# Antibody Fv substitutions against a clostridial transcriptional regulator

The target is the anaerobic benzoate catabolism transcriptional regulator from Clostridia, possibly just one domain of it.

Target sequence: MEYFEILGIIVCEMRKEKKMSRKTLAMETGYSSTQIGRLERGKIKNPAYKMIAEIENVLDINMRSEIENFANKSDDKIAGIYKN

Starting Fv, numbered sequentially along each chain: VH: EVQLQESGPSLVKPSQTLSLTCSVTGDSVTSRSWSWIRKFPGNKLEYMGYIDTSGDTYYHPSLKSRISITRDTSKNQYYLQLNSVTTEDTATYYCASYSLDVWGAGTTVTVSS VL: DIVLTQSPATLSVTPGDSVSLSCRASQSIGAHLHWYQQKSHESPRLLIKYASILESGIPSRFSGSGSGTDFTLSINSVETEDFGMYFCQQSYDYPYTFGGGTKLEIK

In silico complex, binder last:
Amino acid sequence: MEYFEILGIIVCEMRKEKKMSRKTLAMETGYSSTQIGRLERGKIKNPAYKMIAEIENVLDINMRSEIENFANKSDDKIAGIYKN
Amino acid sequence: EVQLQESGPSLVKPSQTLSLTCSVTGDSVTSRSWSWIRKFPGNKLEYMGYIDTSGDTYYHPSLKSRISITRDTSKNQYYLQLNSVTTEDTATYYCASYSLDVWGAGTTVTVSS
Amino acid sequence: DIVLTQSPATLSVTPGDSVSLSCRASQSIGAHLHWYQQKSHESPRLLIKYASILESGIPSRFSGSGSGTDFTLSINSVETEDFGMYFCQQSYDYPYTFGGGTKLEIK
């Protein structure tokens, strides 16, 4: 699984954990709902650093740590998806 | 190891309220989000809704007017209430973790006069 | 609502055969698709999460592929314990939805 697919999974799951619609995340980050949706579906292969930084700020997460946790557990489980 | 067990009546009359309990062992009911799923005769599955770690809920739009999911942290249980049932609510009801990696055994509820 | 269409409805095979089960989504859902097995008188069991990731404890003869709208569950060399129902489920948008299922049965 490519890192940008993992990134999309993390964004989608953390947004849902915060009870946030794609529209709300788009408004809070300054991106479109379509761009947020494409990110979450793994369609953005090289997301801009600024895009990721805005998402991290709005969702209050460390994306590097979330990706590392996911990668360390990929043999057994998808990390972070059902962790609280 | 997390285990889930449903309990409640197997027969409910039309217009009554269906009430089910899920007993959670091996984890705190507040440490995860928990869901209710049902399987109709004919093998159709429906994700009914969930309760999150904060106690907030999400419900399937078709059920929103008559469903309630609650929890009791002291008993380590969460609950389904479905008001005003009809024969179309006859199904096997499952409790499960939000991500559906852990399921209860299921309980069959028949709605009949 | 996102509709998941599974095909075929029934698949009759002999143990040792390799098979593929299809799930198609009514819109793109990326990799947000999961596969479950349900045997008679049992609860569903998670097999594959996020289209292609094998759940811990699931035999390696199960695999998943696809992204977007077209997804496949593959079973390499079907065993007698594999007969039962198979469901796909999407977690991209609420309400989460299941496919209608594929019955895998012995020929």

All structures and binding changes here are computed predictions, not lab measurements.

## Heavy CDR-H1 and light position 96

The first mutant pairs heavy Arg32Tyr with light Tyr96Leu, which likely makes it a far looser binder than the template, here the starting Fv. Heavy Arg32, in CDR-H1, has no stable target contact, while light Tyr96, in CDR-L3, hydrogen bonds to target Lys16. Leucine cannot make that bond, but the mutant has no reliable docking geometry, and either substitution could be responsible.

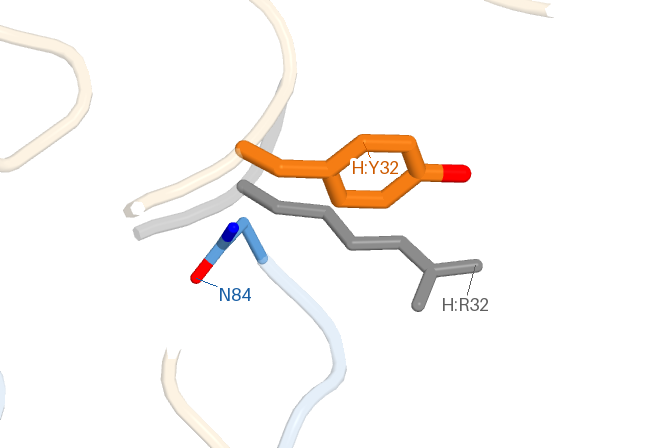
Heavy Arg32Tyr overlaid on the template's pose with target Asn84, showing the old side chain in gray, the new in orange and the target in blue. The close-ups each come from a single predicted structure, whose polar contacts are dashed; the text goes by what most predictions agree on, which may be fewer bonds.

With light Ser28Ala and light Tyr96Arg, the predicted hold on the target is much weaker. Ser28, in CDR-L1, only grazes target Arg41. Arginine at 96 would put a positive charge where tyrosine bonds to target Lys16, so repulsion is plausible, though the model finds no convincing placement in which to check it.

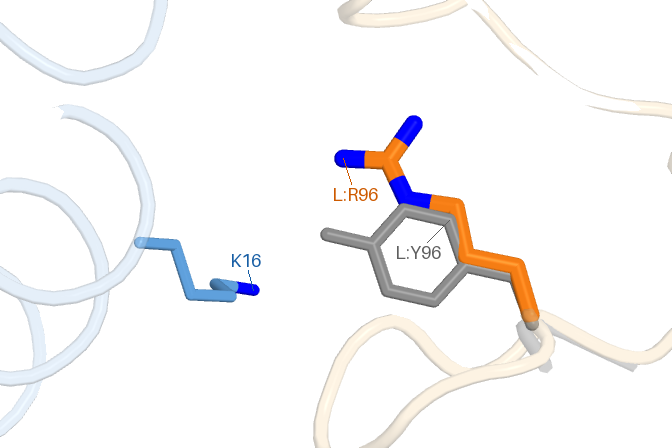
Light Tyr96Arg overlaid on the template's pose with target Lys16.

The binder bearing heavy Arg32Gly alone is predicted to stick far worse than the template, again without a dependable pose. The contacts don't explain this, since Arg32 has no steady partner on the target. It may support the loop's shape, which would also mean the first mutant cannot be blamed on light position 96 alone.

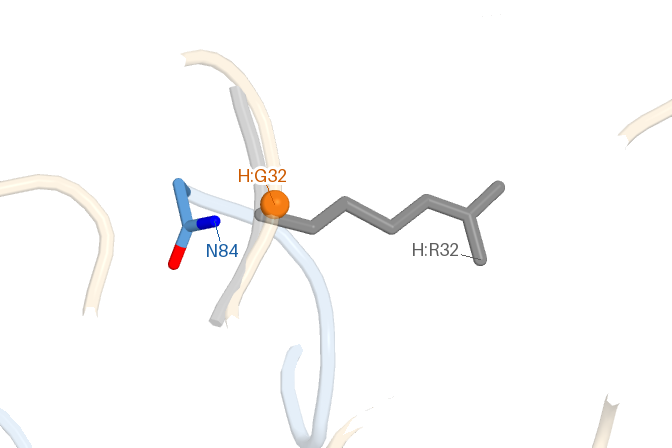
Heavy Arg32Gly overlaid on the template's pose with target Asn84.

## Heavy CDR-H2

Under heavy Asp52Ser and heavy Thr53Lys, predicted affinity goes up. Asp52 packs against target Lys19 and forms a salt bridge with it, and serine gives up both. Lys53 just reaches target Glu17, where threonine has no steady contact. The pose also shifts, adding a backbone hydrogen bond from heavy Thr57 to target Lys19 and packing between light Tyr50 and target Phe70. The new fit perhaps outweighs the lost salt bridge, and the pair is carried forward as the template.

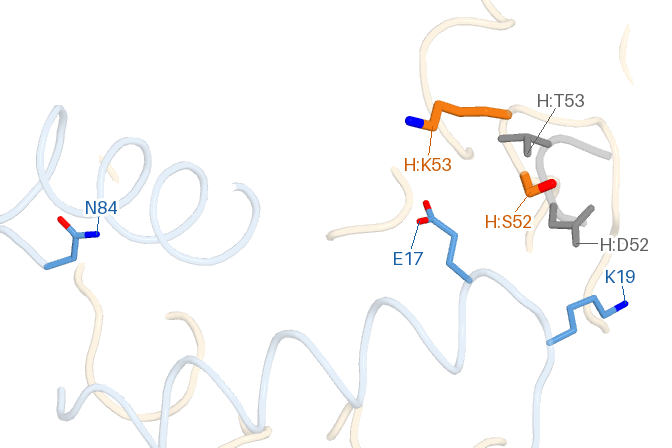
Heavy Asp52Ser and Thr53Lys with target Glu17, Lys19 and Asn84.

## Light CDR-L2 and CDR-L3

Light Ser52Met with light Tyr92Arg likely gives a much looser binder. Ser52, in CDR-L2, hardly meets target Met1. Tyr92, in CDR-L3, packs against and hydrogen bonds to target Arg22 and Arg41. The mutant cannot be placed with confidence, but a third arginine beside those two is the natural suspect.

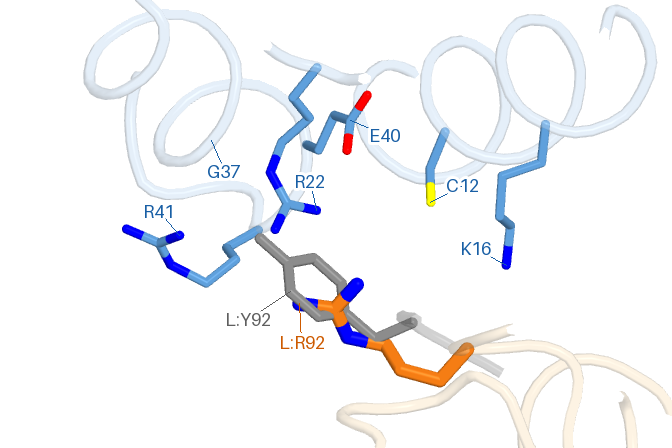
Light Tyr92Arg with target Cys12, Lys16, Arg22, Gly37, Glu40 and Arg41.

In the light Ser56His mutant, the modelled hold is essentially unchanged. Neither residue at this CDR-L2 position makes a lasting target contact, so there seems little to gain or lose. The template keeps serine.

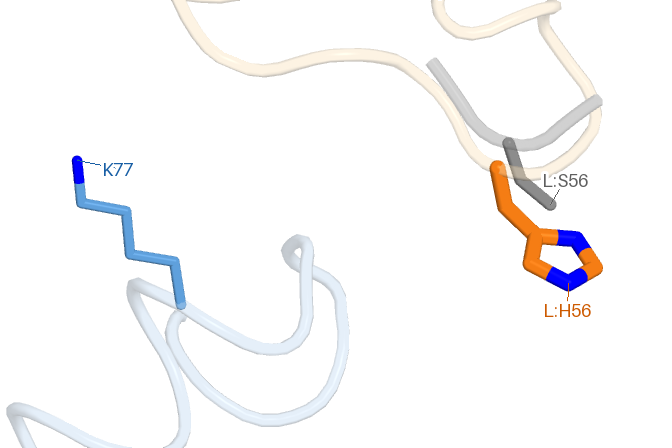
Light Ser56His with target Lys77.

The binder bearing light Ile29Tyr and light Tyr96Glu is expected to stick far worse than the template. Position 29, in CDR-L1, only brushes target Arg41 with either side chain. Glu96 turns the hydrogen bond to target Lys16 into a salt bridge, and heavy Ser33 gains a hydrogen bond to target Glu17. Those contacts don't account for the drop. Losing the ring at 96 or crowding CDR-L1 might cost more than the charge pair returns.

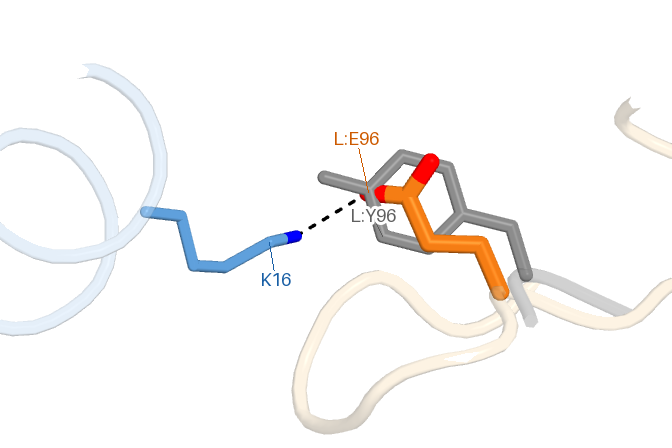
Light Tyr96Glu with target Lys16.

## Around target Lys19, Glu13 and Lys16

Under heavy Thr57Met, computed affinity holds steady. This CDR-H2 position bonds to target Lys19 through its backbone, and methionine does so just as threonine does. That probably explains why the side chain matters little, and Thr57 stays.

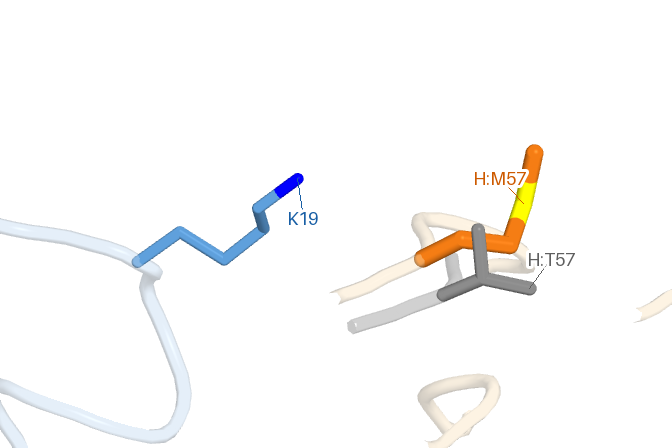
Heavy Thr57Met with target Lys19.

Light Tyr50Glu with light Tyr94Phe likely loosens binding a great deal. Tyr50, in CDR-L2, packs against target Ile9 and Phe70 and hydrogen bonds to target Glu13. Glutamate keeps only the Ile9 contact and puts a negative charge beside Glu13, which should be unfavorable. In CDR-L3, Phe94 loses the tyrosine's packing on target Lys16, so both substitutions may contribute. At target Lys19, heavy Tyr58 gains packing while the heavy Thr57 bond disappears.

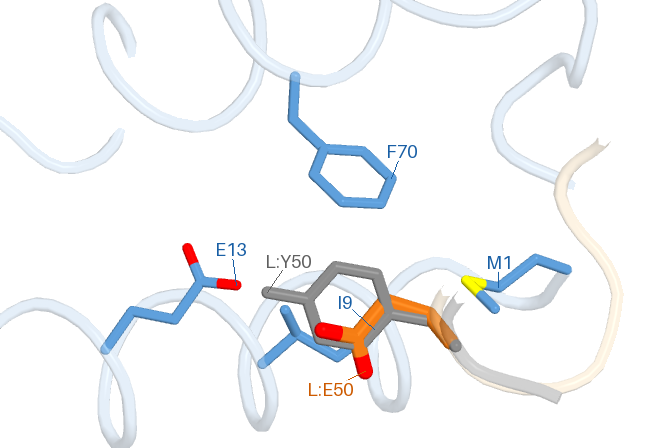
Light Tyr50Glu with target Met1, Ile9, Glu13 and Phe70.

In the light Ser91Gln mutant, the predicted hold is weaker. This CDR-L3 residue keeps its backbone hydrogen bond to target Lys16, but light Tyr94 and Tyr96 both lose their contacts with that lysine. New packing of heavy Tyr58 on target Lys19 and light Tyr92 on target Cys12 does not compensate. The longer side chain seems to disturb the arrangement around Lys16.

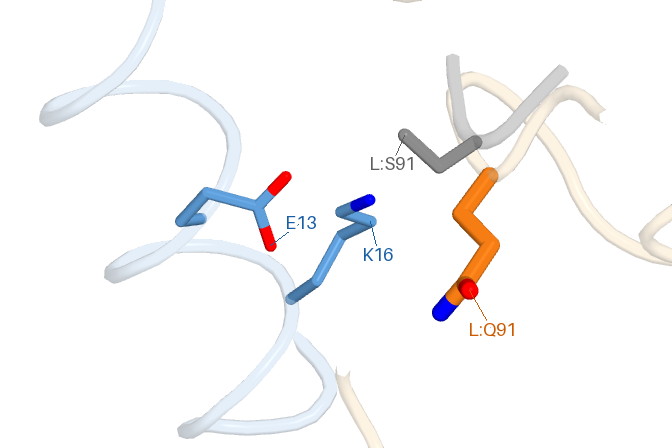
Light Ser91Gln with target Glu13 and Lys16.

The binder bearing light Gly30Gln and light Ser91Tyr is predicted to stick much worse than the template and has no trustworthy pose. Gly30, in CDR-L1, lies just within reach of target Arg41. A ring at 91 would fit the idea that bulk crowds the target Lys16 site, although replacing glycine could also strain its loop.

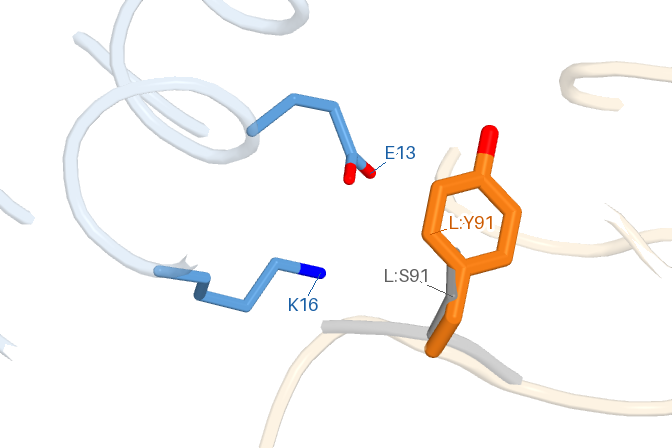
Light Ser91Tyr overlaid on the template's pose with target Glu13 and Lys16.

## Light positions 92 and 31

Under heavy Tyr98Pro and light Tyr92Gln, predicted affinity goes down. Proline removes the faint contact that Tyr98, in CDR-H3, has with target Glu13, and it may reshape the loop. Gln92 trades all the tyrosine's contacts with target Arg22 and Arg41 for a hydrogen bond to target Glu40. That looks a poor exchange, since an amide offers less surface than a ring for arginines to lie against.

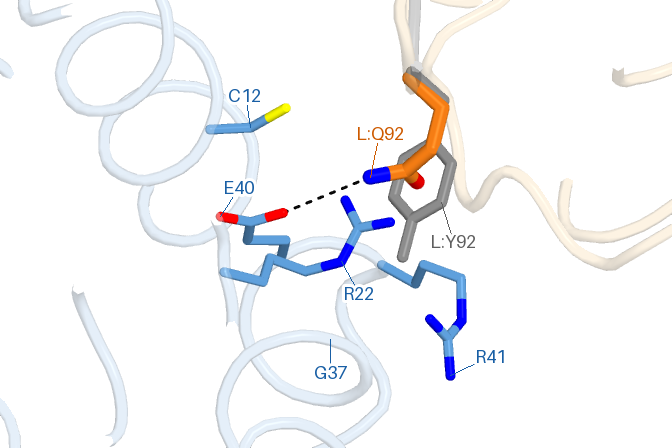
Light Tyr92Gln with target Cys12, Arg22, Gly37, Glu40 and Arg41.

Light Ala31Leu with light Tyr92Phe likely makes a tighter binder. In CDR-L1, Leu31 reaches target Met1 and Glu5, where alanine has no stable contact. Phe92 gives up the side-chain hydrogen bonds but keeps the backbone bond to target Arg22, and it packs against target Arg22, Glu40 and Arg41. This suggests the ring matters more than its hydroxyl. The credit cannot be divided, and both substitutions join the template.

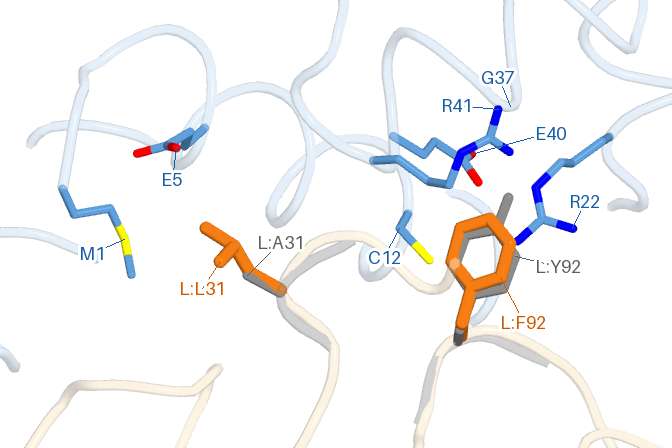
Light Tyr92Phe and Ala31Leu with target Met1, Glu5, Cys12, Arg22, Gly37, Glu40 and Arg41.

With light Leu31Val and light Tyr96Lys, the computed hold is weaker. The shorter valine contacts target Ile9 instead of Met1 and Glu5. Lys96 loses the hydrogen bond to target Lys16 and finds no other partner, as might be expected of like charges. Either change could explain the decline.

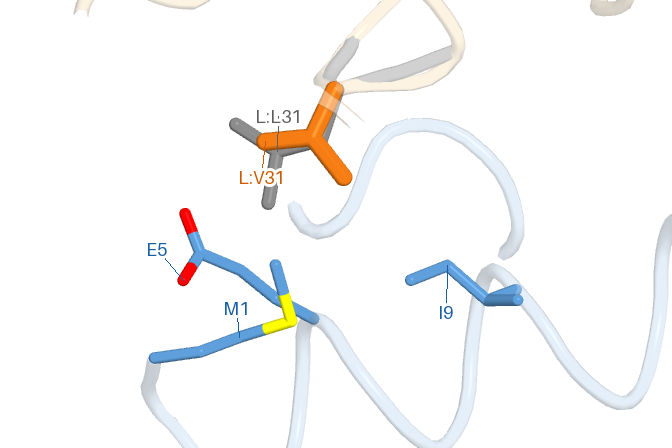
Light Leu31Val with target Met1, Glu5 and Ile9.

The binder bearing light Phe92Asn and light Tyr94Phe is expected to stick far worse than the template. Asn92 retains the backbone bond to target Arg22 but none of the ring's packing, and Phe94 again leaves target Lys16. Heavy Tyr58 gains packing on target Lys19 and hydrogen bonds to the backbones of Lys16 and Lys19, apparently too little to offset those losses.

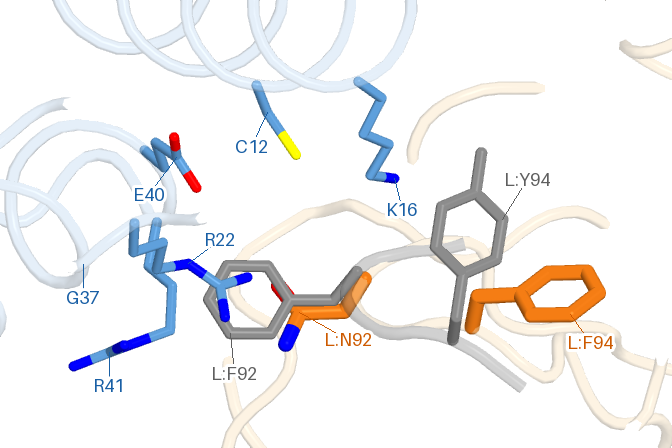
Light Phe92Asn and Tyr94Phe with target Cys12, Lys16, Arg22, Gly37, Glu40 and Arg41.

## Light position 50 and target Ile9, Glu13 and Phe70

Under light Tyr50Trp, predicted affinity goes up. In the current template, tyrosine packs against target Ile9, Glu13 and Phe70 and hydrogen bonds to Glu13. Tryptophan keeps all three packing partners and drops the bond, while heavy Tyr98 forms one to Glu13 instead. The broader ring may cover this largely hydrophobic patch better while leaving the carboxylate a partner. This mutant becomes the template.

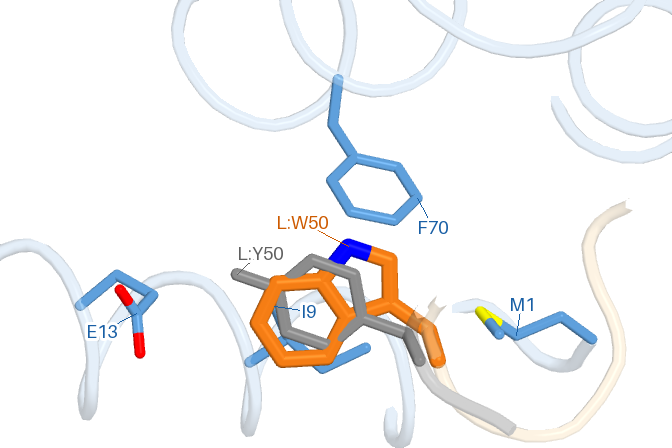
Light Tyr50Trp with target Met1, Ile9, Glu13 and Phe70.

Light Gly30Asn with light Trp50Arg likely makes a far looser binder, and no reliable pose emerges. Arginine could in principle pair with target Glu13, but it removes the aromatic surface facing target Ile9 and Phe70. Losing Gly30, near target Arg41, may hurt as well.

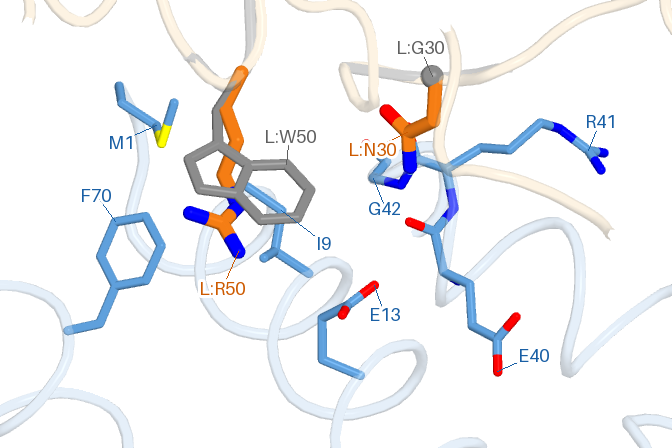
Light Trp50Arg and Gly30Asn overlaid on the template's pose with target Met1, Ile9, Glu13, Glu40, Arg41, Gly42 and Phe70.

With heavy Tyr50Glu and light Trp50Phe, the modelled hold is about the same. Light Phe50 preserves the packing on target Ile9, Glu13 and Phe70. In CDR-H2, heavy Glu50 replaces a marginal contact with target Lys16 by packing and a salt bridge with target Lys19. However, heavy Asp56 leaves Lys19 and heavy Tyr98 loses its bond to Glu13. Gains and losses may cancel, and the template stays.

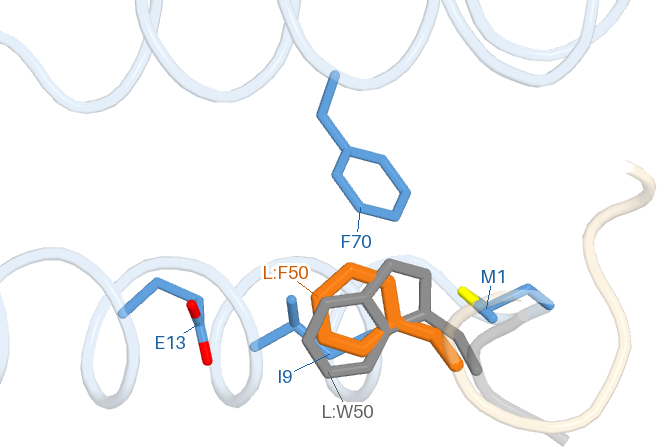
Light Trp50Phe with target Met1, Ile9, Glu13 and Phe70.

## The whole interface

The best design overall carries heavy Asp52Ser and Thr53Lys plus light Ala31Leu, Tyr50Trp and Tyr92Phe. It is predicted to bind far better than the starting Fv, with a confidently modelled interface.

Final sequence: VH: EVQLQESGPSLVKPSQTLSLTCSVTGDSVTSRSWSWIRKFPGNKLEYMGYISKSGDTYYHPSLKSRISITRDTSKNQYYLQLNSVTTEDTATYYCASYSLDVWGAGTTVTVSS VL: DIVLTQSPATLSVTPGDSVSLSCRASQSIGLHLHWYQQKSHESPRLLIKWASILESGIPSRFSGSGSGTDFTLSINSVETEDFGMYFCQQSFDYPYTFGGGTKLEIK

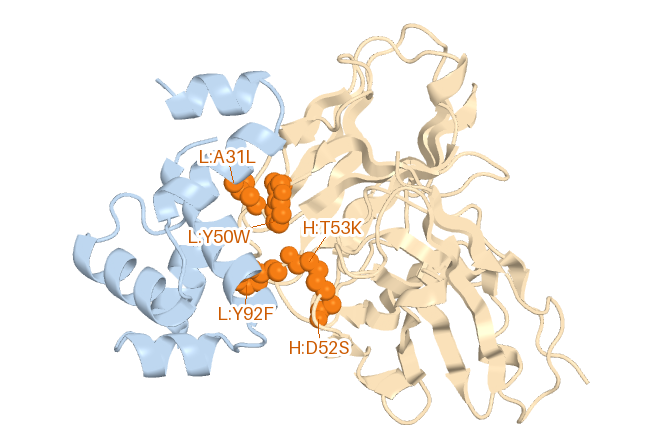
The final complex, with the target in pale blue, the binder in pale orange and side chains that differ from the start as orange spheres.

The predictions favor an interface carried mainly by the light chain. Light position 50 wants an aromatic over target Ile9, Glu13 and Phe70, with tryptophan outperforming tyrosine and phenylalanine also plausible. Light 92 wants a ring against target Arg22, Glu40 and Arg41, next to the salt bridge from light Asp93 to Arg22. Light Leu31 and Ile53 supply hydrophobic packing around target Met1. Light His32, never varied, packs on target Ile9 and Cys12 and bonds to the Glu40 backbone.

Around target Lys16, the favored arrangement is a small serine at light 91 with tyrosines at light 94 and 96, although those tyrosines are only ever replaced alongside other residues. On the heavy chain, Ser52 is favored together with Lys53, which forms a salt bridge to target Glu17 in the final model. Heavy Asp56 packs on target Lys19, and heavy Tyr98 bonds to target Glu13.

The predictions argue against charged side chains at light 50 or 96, charged or polar replacements for the ring at light 92, and added bulk at light 91. Heavy Arg32 is worth keeping despite its lack of steady contacts, and probably light Gly30 too. A new salt bridge is not enough reason to adopt a substitution, since both mutants that introduce a glutamate to pair with a target lysine fail to improve predicted binding.